PyrR is a bacterial bifunctional protein that regulates the genes for pyrimidine synthesis and also has uracil phosphoribosyltransferase activity. The goal here was a small helical binder, 73 residues long, that sits on one face of it. All the structures and binding outcomes below were computed, not measured, so any of them could turn out to be mistaken.

Target sequence: MNIKKQVTLLDKIGMEKAIGKIGADISKRLLNENIAFVGIQTRGVPFAKRLSEIYSAQTNKTPAMGRLDITLYRDDLNQVLDWPVVKESEIDFKVEGKTIILVDDVLFTGRTVRAALNALSDYGRPKCVKLAVLVDRGHRELPIEANYFGMKIETSPLDYVSVLFNETDGKDEVKIIEQNI

Starting binder: SRERRREIERRFASALALLARIQKKAAKQLARIESDYDEDDPEFYRRNYRILRKQLNKLSEIADAFRAELARQ

This is the structural model for those sequences.
């Protein structure tokens, strides 16, 4: 039985509001910090850019921007052929003394974030690292939590959480595709 | 299968293209480290070079895995 249910969680306006809330919270709490945004490829990158723009509008500061591909830092080498397409990392600033805002679209098991922290550690030792995600879908396999999130939802491990950004996908949308067995 | 082989070929080509780009970036960092003309912190360029070399090694392993899979097809 392969019948799937789809539930739209955020349309374009809802997504804008959720991202706006995260950006405002970061701007308020970290106003006096030396921050940089680092997006996890692929969808963490446009998300980080939107958060950076909100931060800049509210603080009149221009934080540094970076991007990370985590494919090379995964811990499941036996599945190389199933990995996503490898993309470039780019952090063209010194991380020392900075609060790094690591940005991803969905927090699931925490394994992507672990790989991102490993990749980031090659660049130096920041003052601290904060995590911002749009959706926390639960099912942690590591002791990793977000400092900022747009929404927290309960899912089955078999569910698919779809997050789309206009920059990468042609529209803004968050939905769950539920797998009924 | 023909579809699976084409996907692996695309993934292999993508890995090789990225490897070439990273090799060029590494060469640029090395040139900056070796230059006497520099207003920047040379350790920043040494950091970048070390990171790019690590990425080249890992990417070479991935490319080898794709090459091996294509040989099985």
């Amino acid at each position: 039985m392969n019948i799937k249910k789809q539930v739209t969680l955020l349309d374009k306006i809802g997504m804008e509001k959720a991202i706006g809330k995260i950006g405002a919270d970061i701007s308020k709490r970290l106003l006096n910090e030396n921050i940089a945004f680092v997006g996890i490829q692929t969808r963490g990158v446009p998300f980080a850019k939107r958060l950076s723009e909100i931060y800049s509008a509210q603080t009149n500061k221009t934080p540094a921007m970076g991007r990370l591909d985590i494919t090379l830092y995964r811990d499941d080498l036996n599945q190389v052929l199933d990995w996503p397409v490898v993309k470039e990392s780019e952090i063209d600033f010194k991380v020392e003394g900075k609060t790094i805002i690591l940005v991803d679209d969905v927090l699931f098991t925490g394994r992507t974030v672990r790989a991102a922290l490993n990749a980031l550690s090659d660049y130096g030792r920041p003052k601290c690292v904060k995590l911002a995600v749009l959706v926390d879908r639960g099912h942690r396999e590591l002791p990793i939590e977000a400092n900022y999130f747009g929404m927290k939802i309960e899912t089955s491990p078999l569910d698919y959480v779809s997050v789309l950004f206009n920059e990468t996908d042609g529209k803004d949308e968050v939905k769950i595709i539920e797998q009924n067995i | 299968s023909r579809e699976r082989r084409r996907e692996i070929e695309r993934r292999f080509a993508s890995a090789l293209a990225l490897l070439a780009r990273i090799q060029k970036k590494a060469a640029k960092q090395l040139a900056r480290i070796e230059s006497d003309y520099d207003e920047d912190d040379p350790e920043f360029y040494r950091r970048n070079y070390r990171i790019l070399r690590k990425q080249l090694n890992k990417l070479s392993e991935i490319a080898d895995a794709f090459r091996a899979e294509l040989a099985r097809q």

The site on the target is a long loop, Val80 to Val95, flanked by helix residues Leu72, Tyr73, Leu77, Asn78, Asp122 and Tyr123. It mixes greasy surface (Leu81, Trp83, Val86) with charge (Glu88, Lys94, Asp122) and exposed loop backbone. The starting binder met it with two helices. On helix 1, Arg11 hydrogen-bonded to the backbone of target Leu81 and Trp83, Leu18 packed on Val86 and Glu88, and Arg21 and Lys25 formed salt bridges with Glu88. In the binder's loop, Asp41 paired with Lys94. On helix 2, Phe44 packed on Asp92, Phe93 and Lys94, Arg47 hydrogen-bonded to the backbone of Ile91, Phe93 and Tyr123, and Lys54 paired with Asp122. Lys58 held the backbone of Leu72, while Ile62 and Phe66 covered Val80, Leu81 and Trp83.

Step 1 was Ala65→Arg + Phe66→Tyr, both near the end of helix 2. The change was predicted to help binding. Ala65 had made only slight contact with target Val80; Arg65 reached toward Leu77, Asn78, Leu81, Trp83 and Pro84, though lightly. Phe66 had packed on Leu81, whereas Tyr66 packed on Trp83 and hydrogen-bonded to the backbone of Trp83 and Pro84. The likely reason is that tyrosine keeps the aromatic ring and adds a polar group, but the two changes weren't separated. This pair became the template.

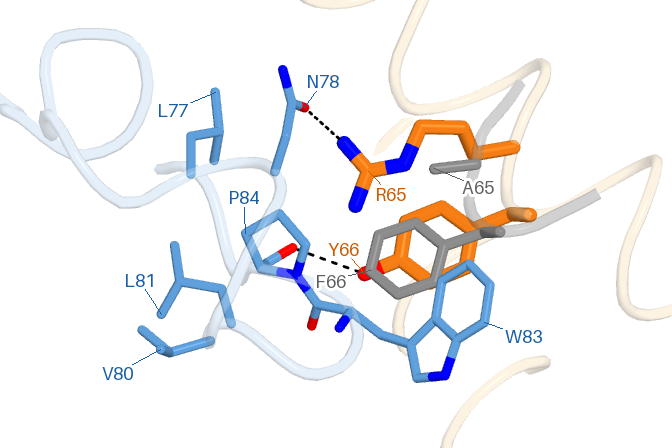
Close-up of Ala65→Arg and Phe66→Tyr, with the old side chains in gray, the new ones in orange, and target residues including Leu77, Asn78, Trp83 and Pro84 in blue. Each close-up shows one of several predicted models, with close polar atoms joined by dashes; the description keeps to bonds found in a majority of the models.

Step 2 was Ile51→Val + Gln55→His + Ile62→Leu, all on helix 2. Together they rendered the binder more potent in the predictions. Val51 kept Ile51's packing on target Asp122 and Tyr123. Gln55 had touched only Leu72; His55 packed on Leu72 and Tyr73 and hydrogen-bonded to Tyr73. Residue 62 moved from Pro84 to Trp83. The histidine's added aromatic and polar contact may have contributed, but nothing isolates it. All three changes were carried into the template.

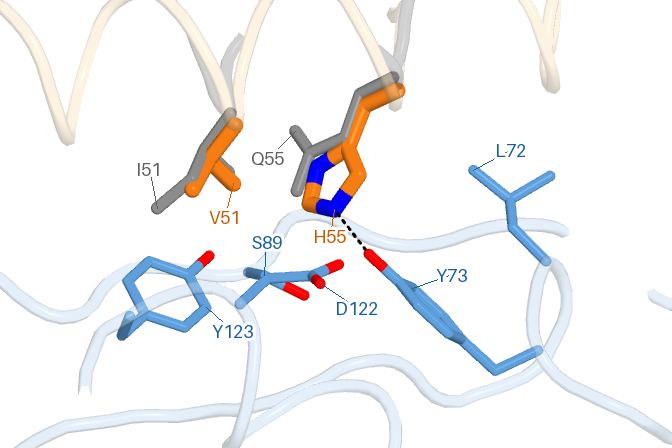
Close-up of Gln55→His and Ile51→Val, with target residues Leu72, Tyr73, Ser89, Asp122 and Tyr123.

Step 3 was Ser14→His on helix 1 + Leu59→Phe on helix 2. Once this variant was adopted, the binder was expected to bind the target more loosely. The contacts don't show why: His14 gained packing on Val85 and a hydrogen bond to the backbone of Val86, where Ser14 had only grazed Val85, and Phe59 kept Leu59's packing on Val86 while adding Leu72. One possibility is that the larger side chains fit at some cost the contact pattern doesn't reveal. The template stayed as it was.

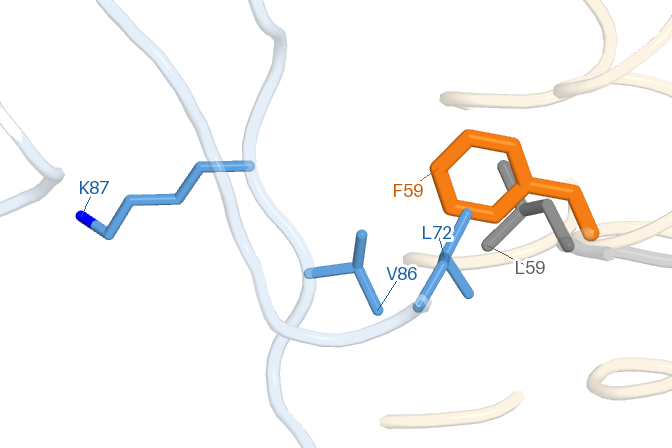
Close-up of Leu59→Phe, with target residues Leu72, Val86 and Lys87.

Step 4 was Ser14→His + Ile22→Gln + Lys58→Met. The change was predicted to hurt binding. His14 again picked up Val85 and Val86, and Gln22 only brushed Glu88, which Ile22 hadn't steadily touched. Lys58 had hydrogen-bonded to the backbone of Leu72 and packed on Leu72 and Tyr73; Met58 kept only the Leu72 packing. Methionine has no charged group to replace that hydrogen bond, which may be part of the loss. The template was unchanged.

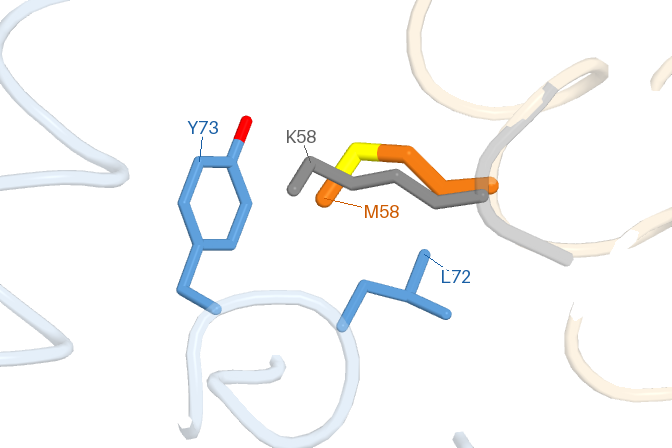
Close-up of Lys58→Met, with target residues Leu72 and Tyr73.

Step 5 was Arg11→Asn + His55→Phe. It rendered the binder neither more nor less potent, as far as the predictions could tell. Arg11 had hydrogen-bonded to the backbone of Trp83 and packed on its side chain; Asn11 kept the hydrogen bond but lost the packing. Phe55 gave up the hydrogen bond to Tyr73, held on to Leu72 and added Val86. A plausible reading is that asparagine, though smaller, is still polar enough to serve the loop backbone. The template was kept.

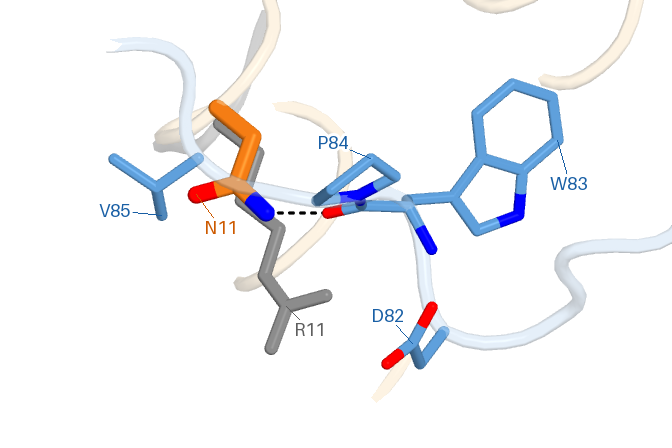
Close-up of Arg11→Asn, with target residues Asp82, Trp83, Pro84 and Val85.

Step 6 was Asn48→Gln + Lys58→Met, both on helix 2. Once this variant was adopted, the binder was predicted to bind about as before. Asn48 had only skimmed Ile91, while Gln48 hydrogen-bonded to its backbone. Met58 again lost the Leu72 hydrogen bond and the Tyr73 packing. Nearby, Arg47 dropped its hydrogen bonds to Ile91, Phe93 and Tyr123. The gain at 48 may have offset some of those losses, but that is a guess. The template didn't move.

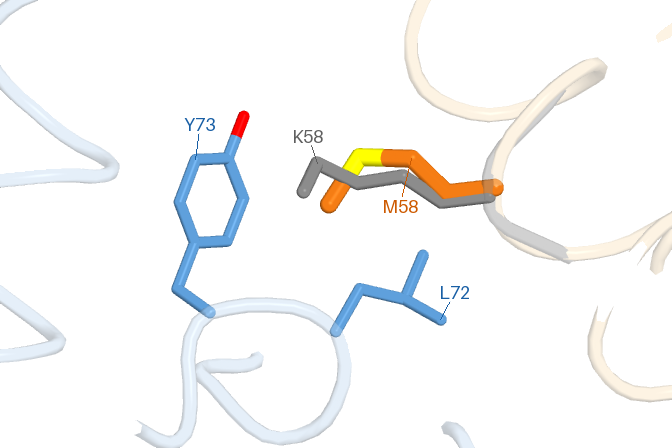
Close-up of Lys58→Met, with target residues Leu72 and Tyr73.

Step 7 was Arg11→Tyr + Arg47→Lys + Leu62→Ile. The change was predicted to hurt binding badly. In the template, Arg11 held the backbone of Trp83, Arg47 held the backbone of Ile91, Phe93 and Tyr123, and Leu62 packed on Trp83. The model of the variant didn't settle on a reliable placement, so its new contacts can't be read. Three contacting residues changed at once, so the blame can't be divided. The template stood.

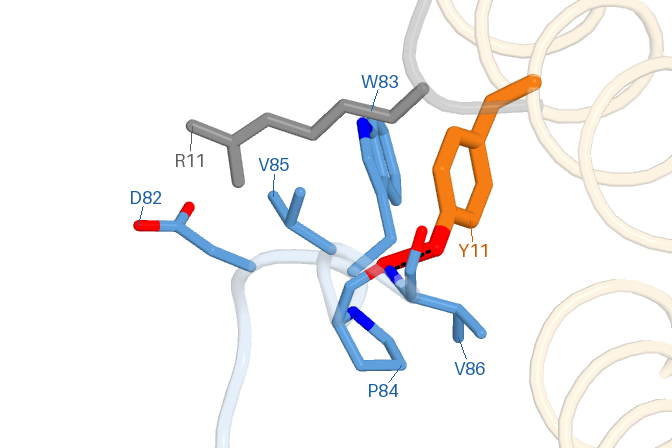
Close-up of Arg11→Tyr, with target residues Asp82, Trp83, Pro84, Val85 and Val86.

Step 8 was Arg10→Glu + Arg11→Phe + Ser14→Asn, all on helix 1. This rendered the binder less potent by prediction. Phe11 still packed on Trp83 but lost Arg11's hydrogen bond to its backbone, as expected for a side chain with no polar group. Arg10 and Ser14 had made only slight contact with Val85, and their replacements made none that lasted. Arg4 picked up the backbone of Leu81, which evidently didn't compensate. The template remained.

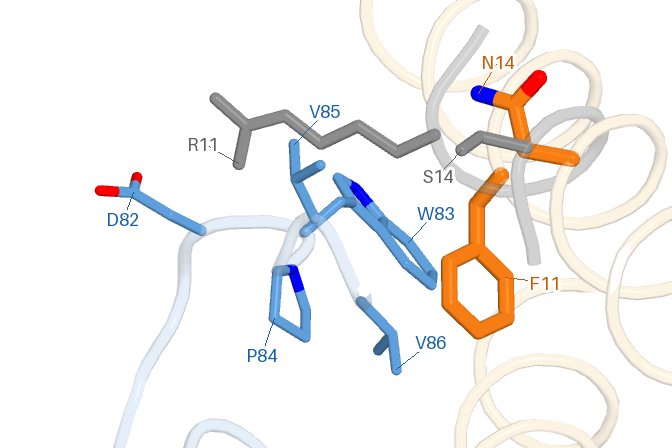
Close-up of Arg11→Phe and Ser14→Asn, with target residues Asp82, Trp83, Pro84, Val85 and Val86.

Step 9 was Lys58→Arg + Tyr66→Phe. With this variant adopted, the binder was expected to bind the target about as before. Arg58 kept the hydrogen bond to the backbone of Leu72 and lost only the Tyr73 packing, in line with its having the same charge as lysine. Phe66 kept the packing on Trp83 without the hydrogen bond to its backbone. The template was retained.

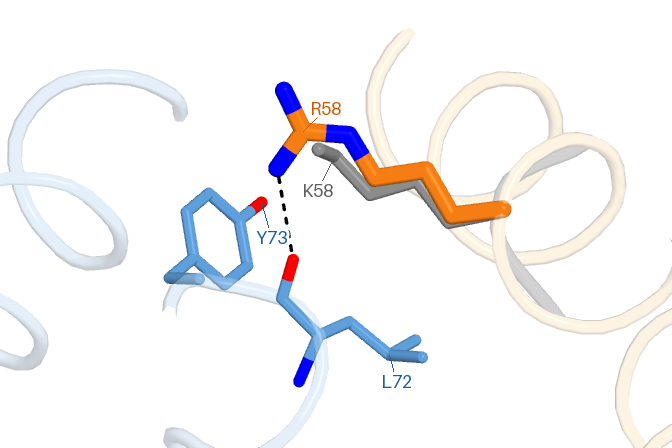
Close-up of Lys58→Arg, with target residues Leu72 and Tyr73.

Step 10 was Arg11→Lys + His55→Tyr + Arg65→Gln. The change was predicted to be strongly harmful to binding. Before it, Arg11 held Trp83, His55 packed on Leu72 and Tyr73, and Arg65 hydrogen-bonded to the backbone of Leu77 while packing on Asn78 and Trp83. No trustworthy arrangement came out of the model afterwards, so which replacement did the damage is unknown. The template was untouched.

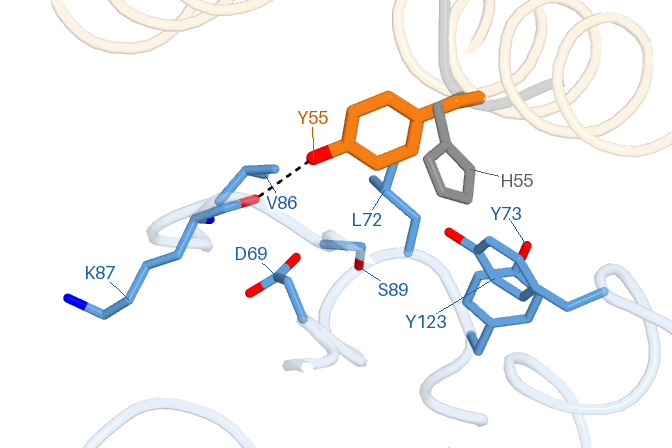
Close-up of His55→Tyr, with target residues including Leu72, Tyr73, Val86 and Tyr123.

Step 11 was Leu18→Pro + Tyr66→Glu. It rendered the binder far less potent in the predictions. Leu18 had packed on Val86 and Glu88 from helix 1, and Tyr66 had packed on Trp83 and bonded to its backbone. Again the variant had no dependable pose. Proline commonly disrupts a helix, and glutamate swaps an aromatic ring for a negative charge, so either could plausibly be at fault. The template held.

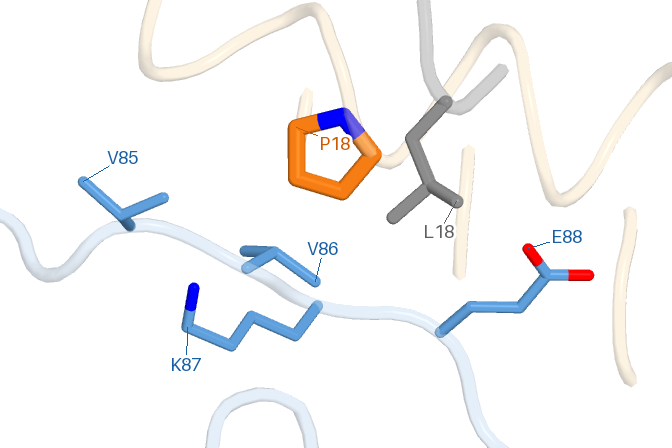
Close-up of Leu18→Pro, with the variant laid onto the earlier design's pose and target residues Val85, Val86, Lys87 and Glu88.

Step 12 was Tyr37→Gly in the binder's loop + Leu56→Val on helix 2. Once this variant was adopted, the binder was predicted to bind the target more tightly. Neither position steadily touched the target before or after, so the contacts don't explain the gain. An effect on the binder's own fold is possible, but unproven. Both changes joined the template.

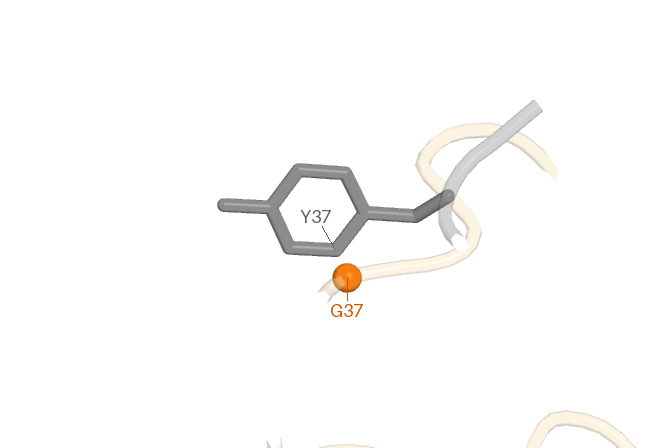
Close-up of Tyr37→Gly, where no target residue is close enough to be drawn.

Step 13 was Ser14→His + Asn57→Ser + Lys58→Met. The change was predicted to be roughly neutral for binding. His14 gained Val85 and the backbone of Val86 once more, and residue 57 touched nothing in either form. Met58 kept its packing on Leu72 and Tyr73 but not the hydrogen bond. Elsewhere His55 lost Leu72 and Tyr66 lost Trp83, so gains and losses may have roughly cancelled. The template carried on unchanged.

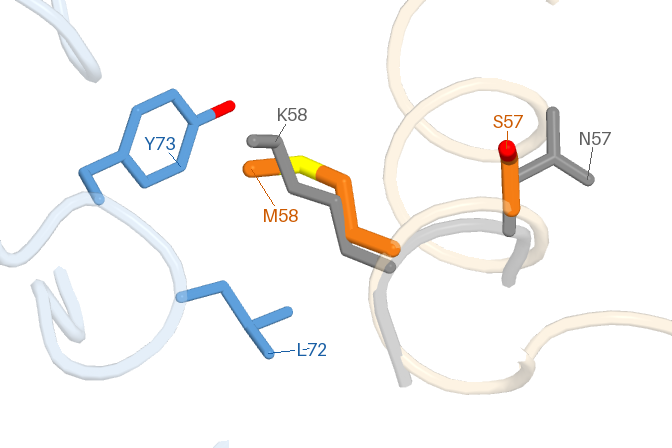
Close-up of Lys58→Met and Asn57→Ser, with target residues Leu72 and Tyr73.

Step 14 was Arg47→Phe + Arg65→Ile. This rendered the binder much less potent, according to the predictions. Phe47 lost all three backbone hydrogen bonds and only grazed Asp122 and Tyr123. Ile65 traded its hydrogen bonds to Leu77 and Asn78 for packing on Val80 and Leu81. Neither new side chain can hydrogen-bond, which likely matters, though the two weren't tested apart. The template was kept.

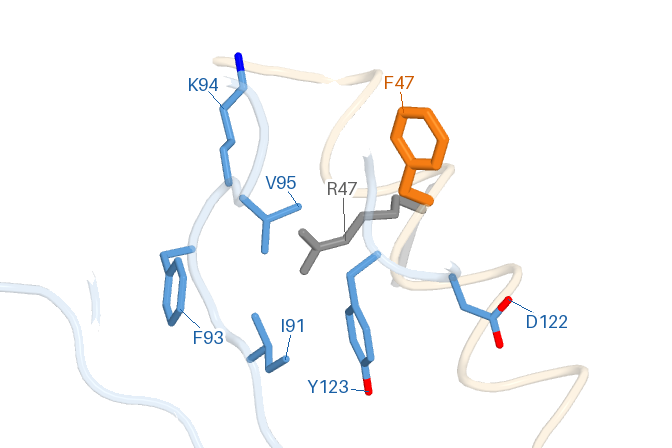
Close-up of Arg47→Phe, with target residues including Ile91, Phe93, Asp122 and Tyr123.

Step 15 was Arg4→Leu + Arg47→Lys. Once this variant was adopted, the binder was predicted to bind the target more loosely. Arg4 had made only slight contact with Leu81, and Leu4 made none that lasted. Lys47 kept the packing on Tyr123 and gained a salt bridge with Glu96, but lost the hydrogen bonds to Ile91, Phe93 and Tyr123. Keeping the positive charge apparently didn't make up for them. The template stayed.

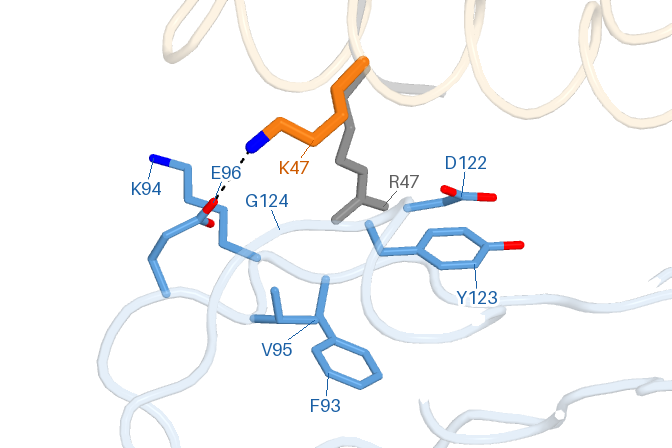
Close-up of Arg47→Lys, with target residues including Phe93, Glu96, Asp122 and Tyr123.

Step 16 was Asp41→Glu + Arg65→Phe. The change was predicted to be about neutral for binding. Glu41 kept the salt bridge with Lys94, as its matching charge would suggest, but not the packing. Phe65 lost the hydrogen bonds to Leu77 and Asn78 and packed on Val80 and Leu81 instead. That greasy contact may have repaid part of the loss. The template was not replaced.

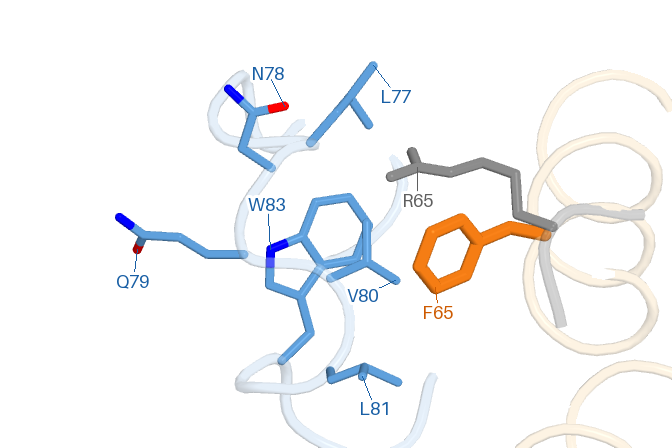
Close-up of Arg65→Phe, with target residues including Leu77, Asn78, Val80, Leu81 and Trp83.

The best design overall was therefore the template from step 12, predicted to bind far better than the starting binder. It carries Tyr37→Gly, Ile51→Val, Gln55→His, Leu56→Val, Ile62→Leu, Ala65→Arg and Phe66→Tyr.

Final binder: SRERRREIERRFASALALLARIQKKAAKQLARIESDGDEDDPEFYRRNYRVLRKHVNKLSELADRYRAELARQ

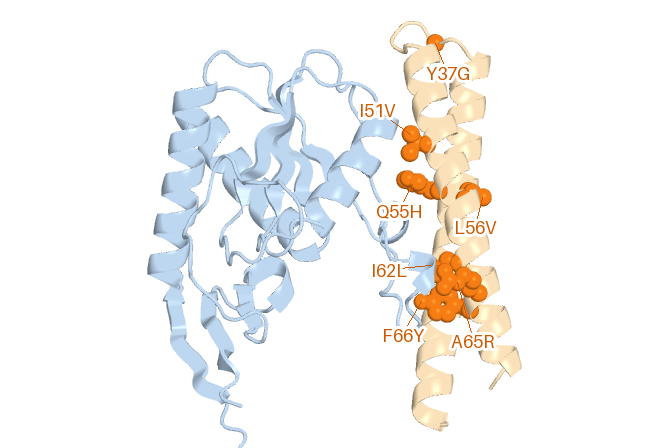
The whole final complex, with the target in pale blue, the binder in pale orange, and the side chains that differ from the start as orange spheres.

So what does this target seem to want? The predictions favor a binder that serves the loop backbone as well as its greasy side chains. Binder position 47 has the most consistent case: arginine reaches the backbone of target Ile91, Phe93 and Tyr123, and every variant with lysine or phenylalanine there came out worse, though always with other changes alongside. At 11, a polar side chain that can hold the backbone of Trp83 looks sensible. Arginine did so, and asparagine was tolerated; tyrosine, phenylalanine and lysine appeared only in losing combinations.

At 66, an aromatic ring suits Trp83, with phenylalanine about as good as tyrosine in the one later comparison; glutamate is best avoided. At 65, arginine fits Leu77 and Asn78, and phenylalanine may substitute, while glutamine and isoleucine came up only in poor combinations. At 55, histidine or phenylalanine seems fine next to Leu72 and Tyr73, with tyrosine in doubt. Position 58 is forgiving: arginine held even, and methionine ranged from neutral to worse.

Leucine at 18 and 62 is the safer choice for packing on Val86 and Trp83, and a proline in helix 1 is a poor bet. Positive charges at 21, 25 and 54 match Glu88 and Asp122, and an acid at 41 matches Lys94, although only 41 was varied. Finally, extra contacts aren't a goal in themselves. His14 gained them every time without a predicted benefit, while the changes at 37 and 56 touched nothing on the target and still came with a predicted improvement.